Refining a minibinder against an osmotin thaumatin-like protein

The target is an osmotin thaumatin-like protein from Cantharellales.

Target sequence: MFSLQKLAVSALLFVGSASAAHTFNLVNRCGSGVPLLVHNWGRTPYTGAQPGTVGAGQTRTLTMPDGWNGRICHNVGGCGNSCYGSCSMTEFNLDTGDFYTPQAYDISNIQGYTIAQSISVANDGGCQSVTCRAANCPCSQAYPIGDLSGCGNDSPVRACGAGAKAFTITCC

Starting binder: MKLTPEEIREVFVDALVEATGGRVTAEEAAEFYRTGEPPLAEFLRDTIGFSQALSRALLKARRAEEKQ

The two are predicted to dock like this:
């Protein structure tokens, strides 16, 4: 008994299930809760629950959609719902097709510094990590507080290849 | 000398236009300042660069306000 339907269904499911959604593990290693906010920049938005306050020692896992661009800020210092205040943030452009690399991410303290943080990618060793534990980190690790000029050739922006990534964003 | 709220808005608008190399127009920057909604088409072309430009425009406007 021969069935071509399994091959056709497998091909259709493979195409439909080739989503490149990204896993974000928001890890709080601080001694107190850290309020976090996801801000969408307008392409494919994150529409899940906001992370809220991640408790001391806790992890919050988000699934960011394929093509997500946005930032995650510390919801303090007047940053509010749009990350426009005086706070640290992490910034992402992920498989949007609008950037010269498939993934781009950084730590920015331009608007302000609130808490030490890092970005790493657990499932791709080609995606370099960054860590910043002070307002005035070297440009190789973060945009420092008050940076109006940019970092020039010592850019904190990290880039790597396409496809689903498992980001770890660690506070403290 | 104190800046009016309109003058502080113009500091933001000018900074954002300059930081984006004119890809965001003054009209778009002023509308964004009023609503908090970024200009969709141009913004999405370089969201990392726009986020940095916005951060710098916000910082410049905040510093102008603080010096009063």
């Amino acid at each position: 008994m021969f069935s071509l339907q399994k091959l056709a269904v497998s091909a259709l499911l493979f195409v439909g299930s080739a989503s490149a959604a990204h896993t974000f593990n928001l890890v709080n290693r601080c001694g107190s809760g850290v309020p976090l906010l996801v801000h969408n920049w307008g392409r494919t938005p994150y529409t899940g629950a906001q992370p809220g306050t991640v408790g001391a020692g806790q992890t919050r896992t988000l699934t960011m959609p394929d093509g997500w661009n946005g930032r995650i800020c510390h919801n303090v210092g007047g940053c509010g719902n749009s990350c426009y205040g005086s706070c640290s943030m992490t910034e992402f452009n992920l498989d949007t097709g609008d950037f010269y690399t498939p993934q781009a991410y950084d730590i920015s303290n331009i608007q302000g510094y609130t808490i030490a943080q890092s970005i790493s990618v657990a499932n791709d060793g080609g995606c370099q990590s960054v860590t910043c534990r002070a307002a005035n980190c070297p440009c190789s690790q973060a945009y420092p507080i008050g940076d109006l000029s940019g970092c020039g050739n010592d850019s904190p922006v990290r880039a790597c290849g396409a496809g689903a990534k498992a980001f770890t964003i660690t506070c403290c | 000398m104190k800046l009016t709220p309109e003058e502080i808005r113009e500091v933001f608008v000018d900074a954002l236009v300059e930081a984006t190399g004119g890809r965001v127009t003054a009209e778009e920057a002023a509308e964004f300042y009023r609503t908090g909604e970024p200009p969709l088409a141009e913004f999405l072309r370089d969201t990392i660069g726009f986020s940095q430009a916005l951060s710098r425009a916000l910082l410049k406007a905040r510093r102008a306000e603080e010096k009063q």

All structures and binding outcomes here are computed, not measured.

In the first trial, putting arginine in place of the binder's Phe43 and Thr47, and aspartate in place of Ser55, makes predicted binding weaker. Positions 43 and 47 lose contact with target Trp41, and Arg47 approaches the target's like-charged Arg43. Asp55 forms a salt bridge with target Arg71 but sits near the negative Glu91. The starting binder remains the working design, the base for further mutations.

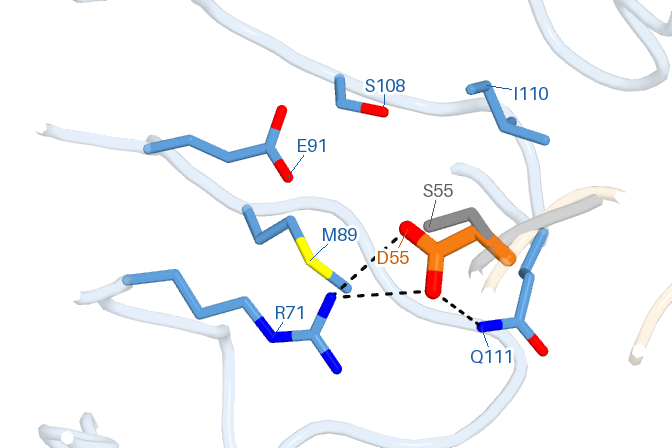
Aspartate (orange) in place of Ser55 (gray), with target Arg71, Glu91 and Gln111 in blue. Only one of the repeated predictions is pictured each time, with dashes for its possible hydrogen bonds; only those that persist from model to model count as bonds in the text.

With serine in place of Thr47, predicted affinity rises. Threonine rested against target Trp41 and Asn69 and hydrogen-bonded to Asn93. Serine bonds to both asparagines, perhaps because its hydroxyl turns more freely without a neighbouring methyl group. Ser47 joins the working design.

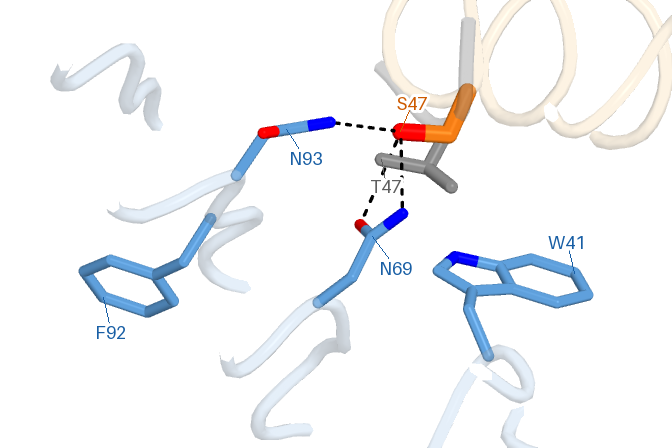
Serine in place of Thr47, with target Trp41, Asn69 and Asn93.

Due to methionine in place of Phe32 and Ile48, and lysine in place of Phe50, the modelled interaction is badly undermined. Met32 and Lys50 both touch target Trp41, while Met48 trades target Phe92 for Ala104, Tyr105 and Val157. These contacts do not explain the loss, and the mutations are dropped.

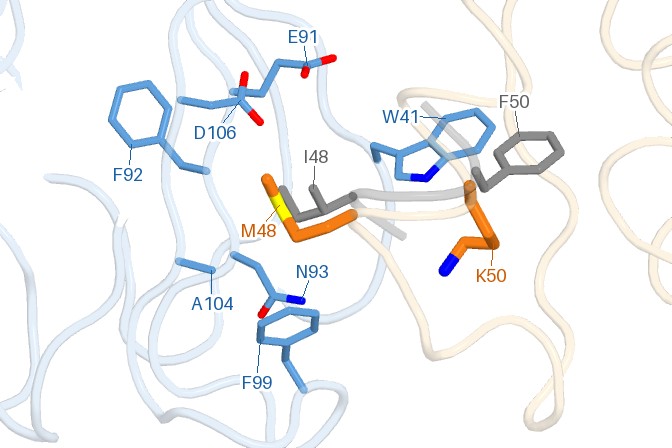
Methionine in place of Ile48 and lysine in place of Phe50, with target Trp41 and Ala104.

Tryptophan in place of Phe32, leucine in place of Asp46 and arginine in place of Leu59 make predicted binding far weaker. The variant cannot be placed reliably, so its contacts are unknown. Leu59 lay against target Gly146 and Leu148, where a charge may fit poorly.

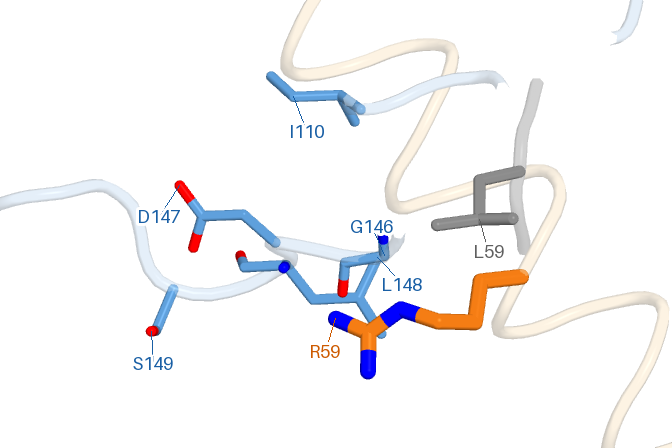
Arginine in place of Leu59, overlaid on the earlier pose beside target Gly146 and Leu148.

With isoleucine in place of Phe32, glutamate in place of Arg56 and arginine in place of Leu58, computed affinity falls sharply and the pose becomes uncertain. Arg56 formed a salt bridge with target Asp147, which glutamate would probably repel, and Leu58 covered target Tyr84. Any of the three mutations could contribute.

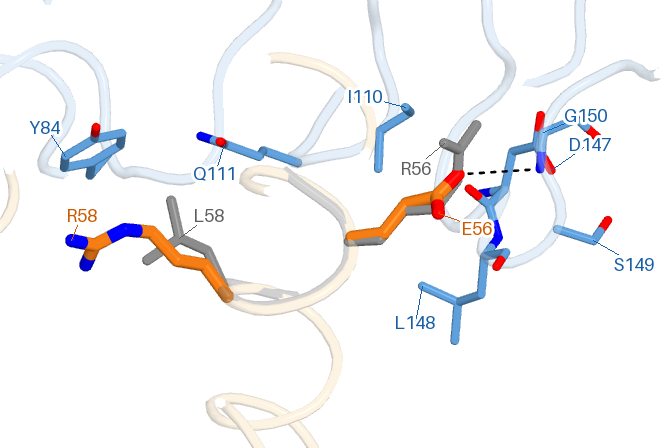
Glutamate in place of Arg56 and arginine in place of Leu58, with target Tyr84 and Asp147.

Due to lysine in place of Phe50, now alone, the predicted interaction is severely undermined, and no dependable complex emerges. Phe50 lay against target Trp41, so this working design seems to rely on that aromatic packing.

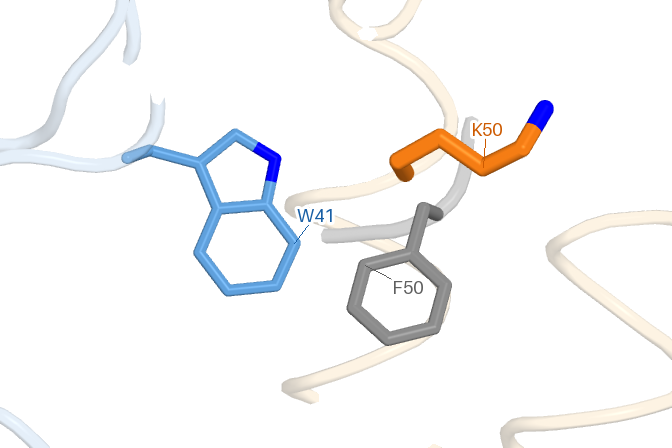
Lysine in place of Phe50, with target Trp41.

Proline in place of Leu44 makes predicted binding essentially no different. This loop position loses its contact with target Arg43, which apparently contributes little. The working design keeps leucine.

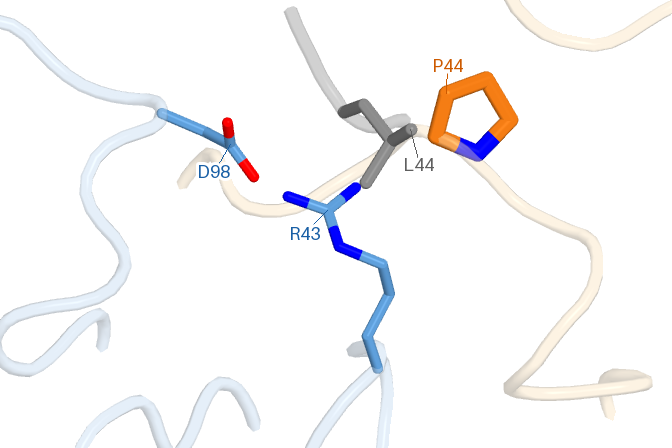
Proline in place of Leu44, with target Arg43 and Asp98.

With glutamine in place of Arg63, expected affinity holds about steady. Arginine only grazed target Gly146 and Leu148, and glutamine brushes just the latter. The binder's Ser47 also loses its hydrogen bonds, so those may not fully explain serine's earlier benefit. Arg63 stays.

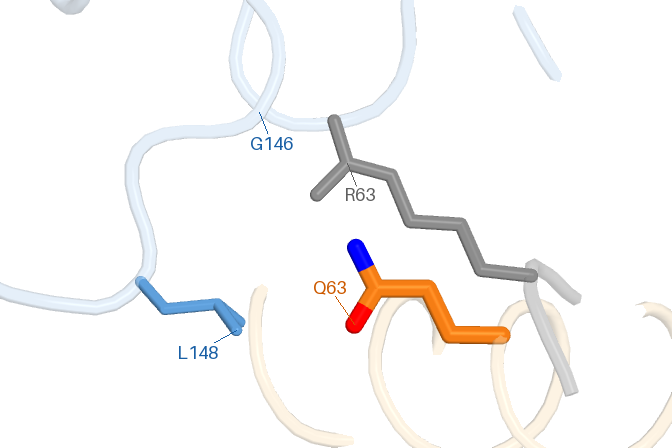
Glutamine in place of Arg63, with target Gly146 and Leu148.

Due to glutamine in place of Leu44, leucine in place of Asp46 and phenylalanine in place of Gln52, the modelled interaction is greatly undermined, leaving its geometry unresolved. One possible cause is that phenylalanine cannot reproduce Gln52's hydrogen bond to target Tyr143.

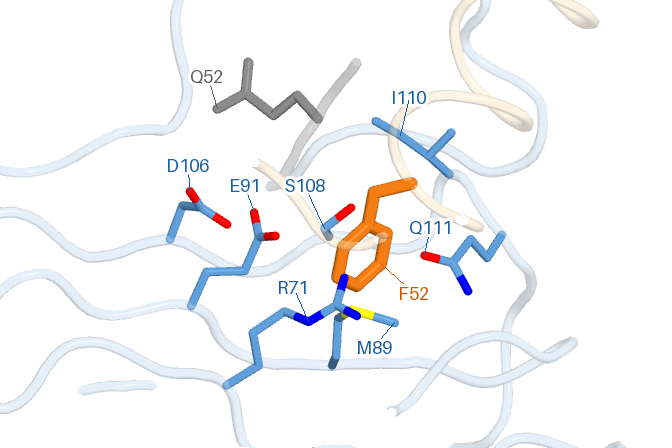
Phenylalanine in place of Gln52, overlaid on the earlier pose near target Glu91, Asp106 and Ile110.

Lysine in place of Arg9, methionine in place of Ile48 and tyrosine in place of Ser51 make predicted binding stronger. In the third helix, Met48 exchanges target Phe92 for Ala104 and Tyr105. Tyr51 gives up serine's hydrogen bonds to target Arg71 and Glu91 but packs against both, still touches Trp41 and bonds to the Gly70 backbone. Position 9 makes no lasting contact. The longer side chains may fill the site better, though neither is tested alone. All three mutations are kept.

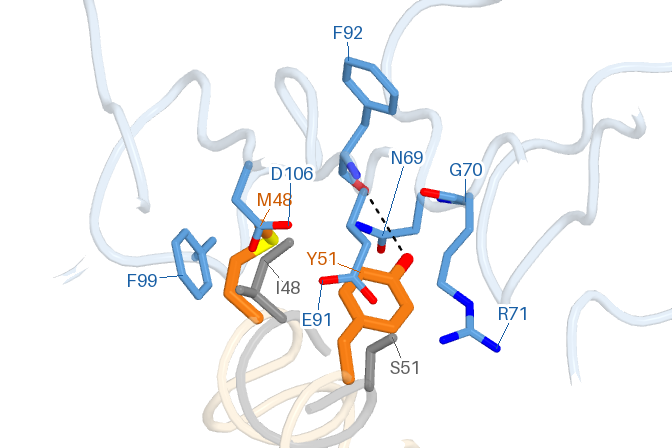
Methionine in place of Ile48 and tyrosine in place of Ser51, with target Gly70, Arg71 and Glu91.

With phenylalanine in place of Met48, lysine in place of Arg62 and valine in place of Arg63, predicted affinity falls steeply. Phe48 gains target Trp41, Phe92 and Val157 but loses Phe99 and Tyr105. Lys62 bonds to target Ser86 but lacks arginine's bond to the Gln111 backbone, and Val63 makes no steady contact. The rigid ring or the lost bond may be responsible.

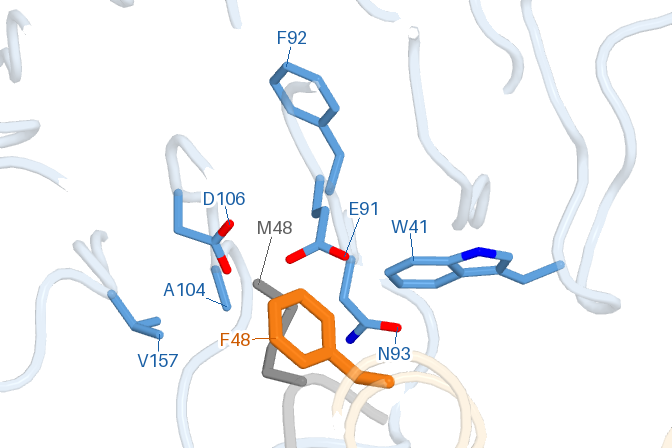
Phenylalanine in place of Met48, with target Trp41, Phe92 and Val157.

Due to alanine in place of Phe50 and Arg63, and histidine in place of Ser55, the computed interaction is badly undermined, with no trustworthy placement. Alanine removes a ring from beside target Trp41, and histidine may crowd target Ile110 and Gln111, where the small serine fitted.

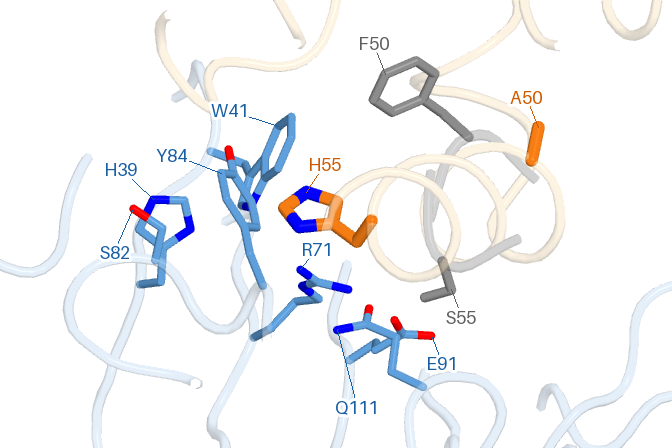
Histidine in place of Ser55 and alanine in place of Phe50, overlaid on the earlier pose near target Trp41 and Gln111.

Isoleucine in place of Met48, serine in place of Tyr51 and aspartate in place of Ser55 make predicted binding far weaker. The two reversions give up contacts including target Tyr105 and Gly70. Asp55 again pairs with target Arg71 while approaching Glu91, so repulsion may offset the salt bridge.

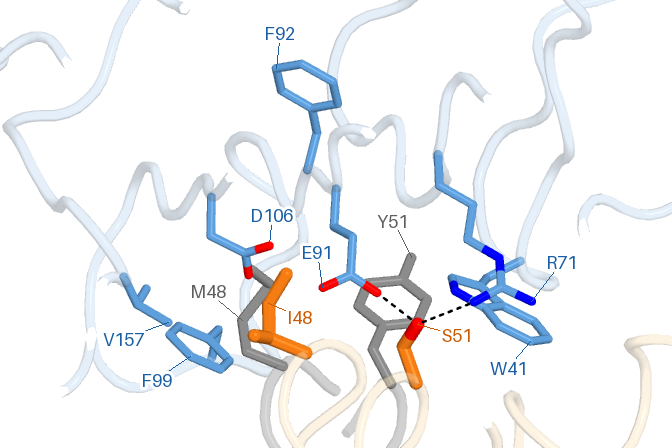
Isoleucine in place of Met48 and serine in place of Tyr51, with target Arg71, Glu91 and Phe92.

With glutamate in place of Met48, modelled affinity drops sharply and the binder's position is uncertain. Methionine lay among target Phe99, Ala104, Tyr105 and Glu91. A carboxylate there would probably have to shed water while facing another negative charge.

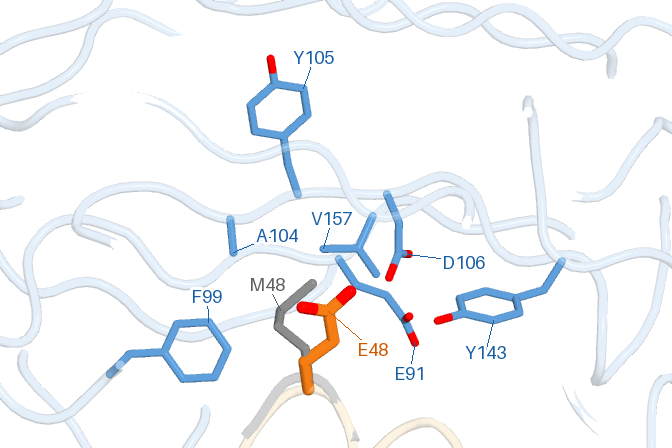
Glutamate in place of Met48, overlaid on the earlier pose near target Glu91, Phe99 and Asp106.

Due to isoleucine in place of Asp46, phenylalanine in place of Met48 and proline in place of Leu59, the predicted interaction is severely undermined, and no contacts can be read reliably. Proline lacks a backbone amide hydrogen and may distort the third helix where Leu59 met target Leu148, though the other mutations could also matter.

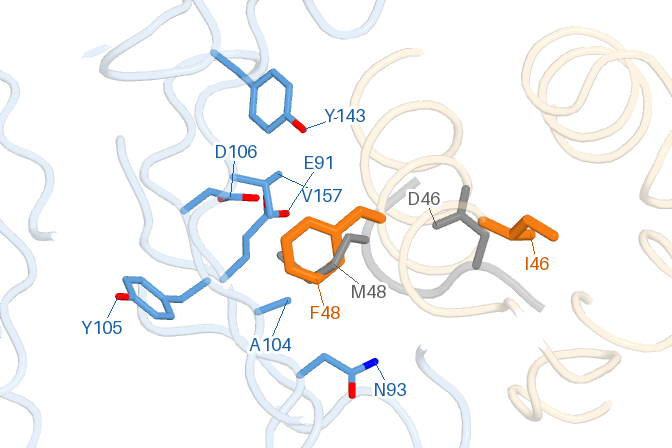
Phenylalanine in place of Met48 and isoleucine in place of Asp46, with target Glu91, Ala104 and Tyr105.

Methionine in place of Phe32 makes predicted binding far weaker, with no convincing bound arrangement. This ring in the second helix rested on target Tyr84, and a flexible methionine may replace that packing poorly or support the binder's fold less well.

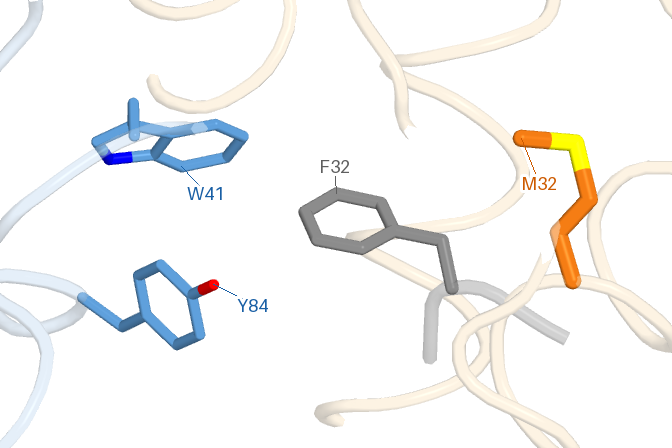
Methionine in place of Phe32, overlaid on the earlier pose beside target Trp41 and Tyr84.

With glutamine in place of Phe50, serine in place of Tyr51 and aspartate in place of Ser55, computed affinity falls greatly. Gln50 loses target Trp41, Ser51 loses the bond to target Gly70, and Asp55 again meets both target Arg71 and Glu91. The binder's Arg45 also nears the target's Arg43, another possible repulsion.

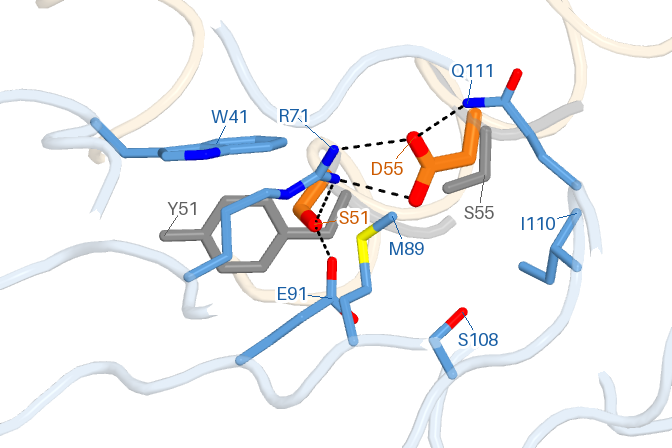
Aspartate in place of Ser55 and serine in place of Tyr51, with target Trp41, Arg71 and Glu91.

Due to lysine in place of Leu3, phenylalanine in place of Leu16 and lysine in place of Phe50, the predicted interaction is reinforced. Position 3 has no steady target contact, but Phe16 newly reaches target Trp41 from the first helix. Lys50 still touches that tryptophan and adds hydrogen bonds to target Asn69 and Asn93. Binder Phe32 and Gly36 gain backbone bonds to target Tyr84 and His39, while binder Phe43 leaves the tryptophan and Gln52 loses its bond to target Tyr143. Lys50 alone was harmful earlier, so its setting seems to matter: Phe16, perhaps with Tyr51, may supply the missing aromatic packing. All three mutations are kept.

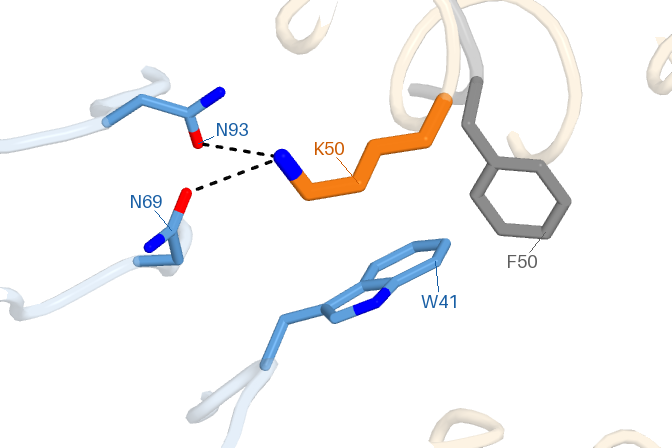
Lysine in place of Phe50, with target Trp41, Asn69 and Asn93.

This working design is the best overall, with a confidently modelled interface and far stronger predicted binding than the start. It carries Lys3, Lys9, Phe16, Ser47, Met48, Lys50 and Tyr51.

Final binder: MKKTPEEIKEVFVDAFVEATGGRVTAEEAAEFYRTGEPPLAEFLRDSMGKYQALSRALLKARRAEEKQ

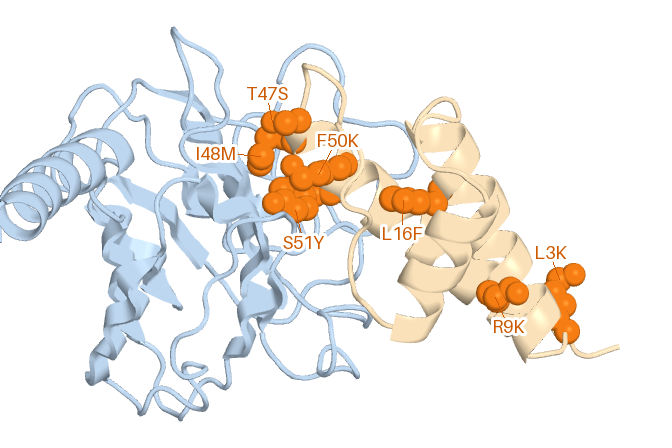
The final complex, with the target pale blue, the binder pale orange and mutated side chains as orange spheres.

The predictions favor a binder that surrounds target Trp41 and Tyr84 with aromatic and nonpolar side chains, here Phe16, Phe32, Tyr51, Leu54 and Leu58. Along the binder's third helix, they favor a small serine at 47, a flexible, uncharged methionine at 48, hydrogen-bonding Gln52, Ser55 and Arg62, a positive Arg56 facing target Asp147, and a nonpolar Leu59 against target Leu148. Several of these preferences rest only on contacts and combined mutations.

They disfavor glutamate at 48 and methionine at 32, and favor lysine at 50 only in a design that also has Phe16 and Tyr51. More tentatively, they argue against phenylalanine at 48, proline within the third helix, aspartate at 55 beside target Glu91, and positive charge near target Arg43.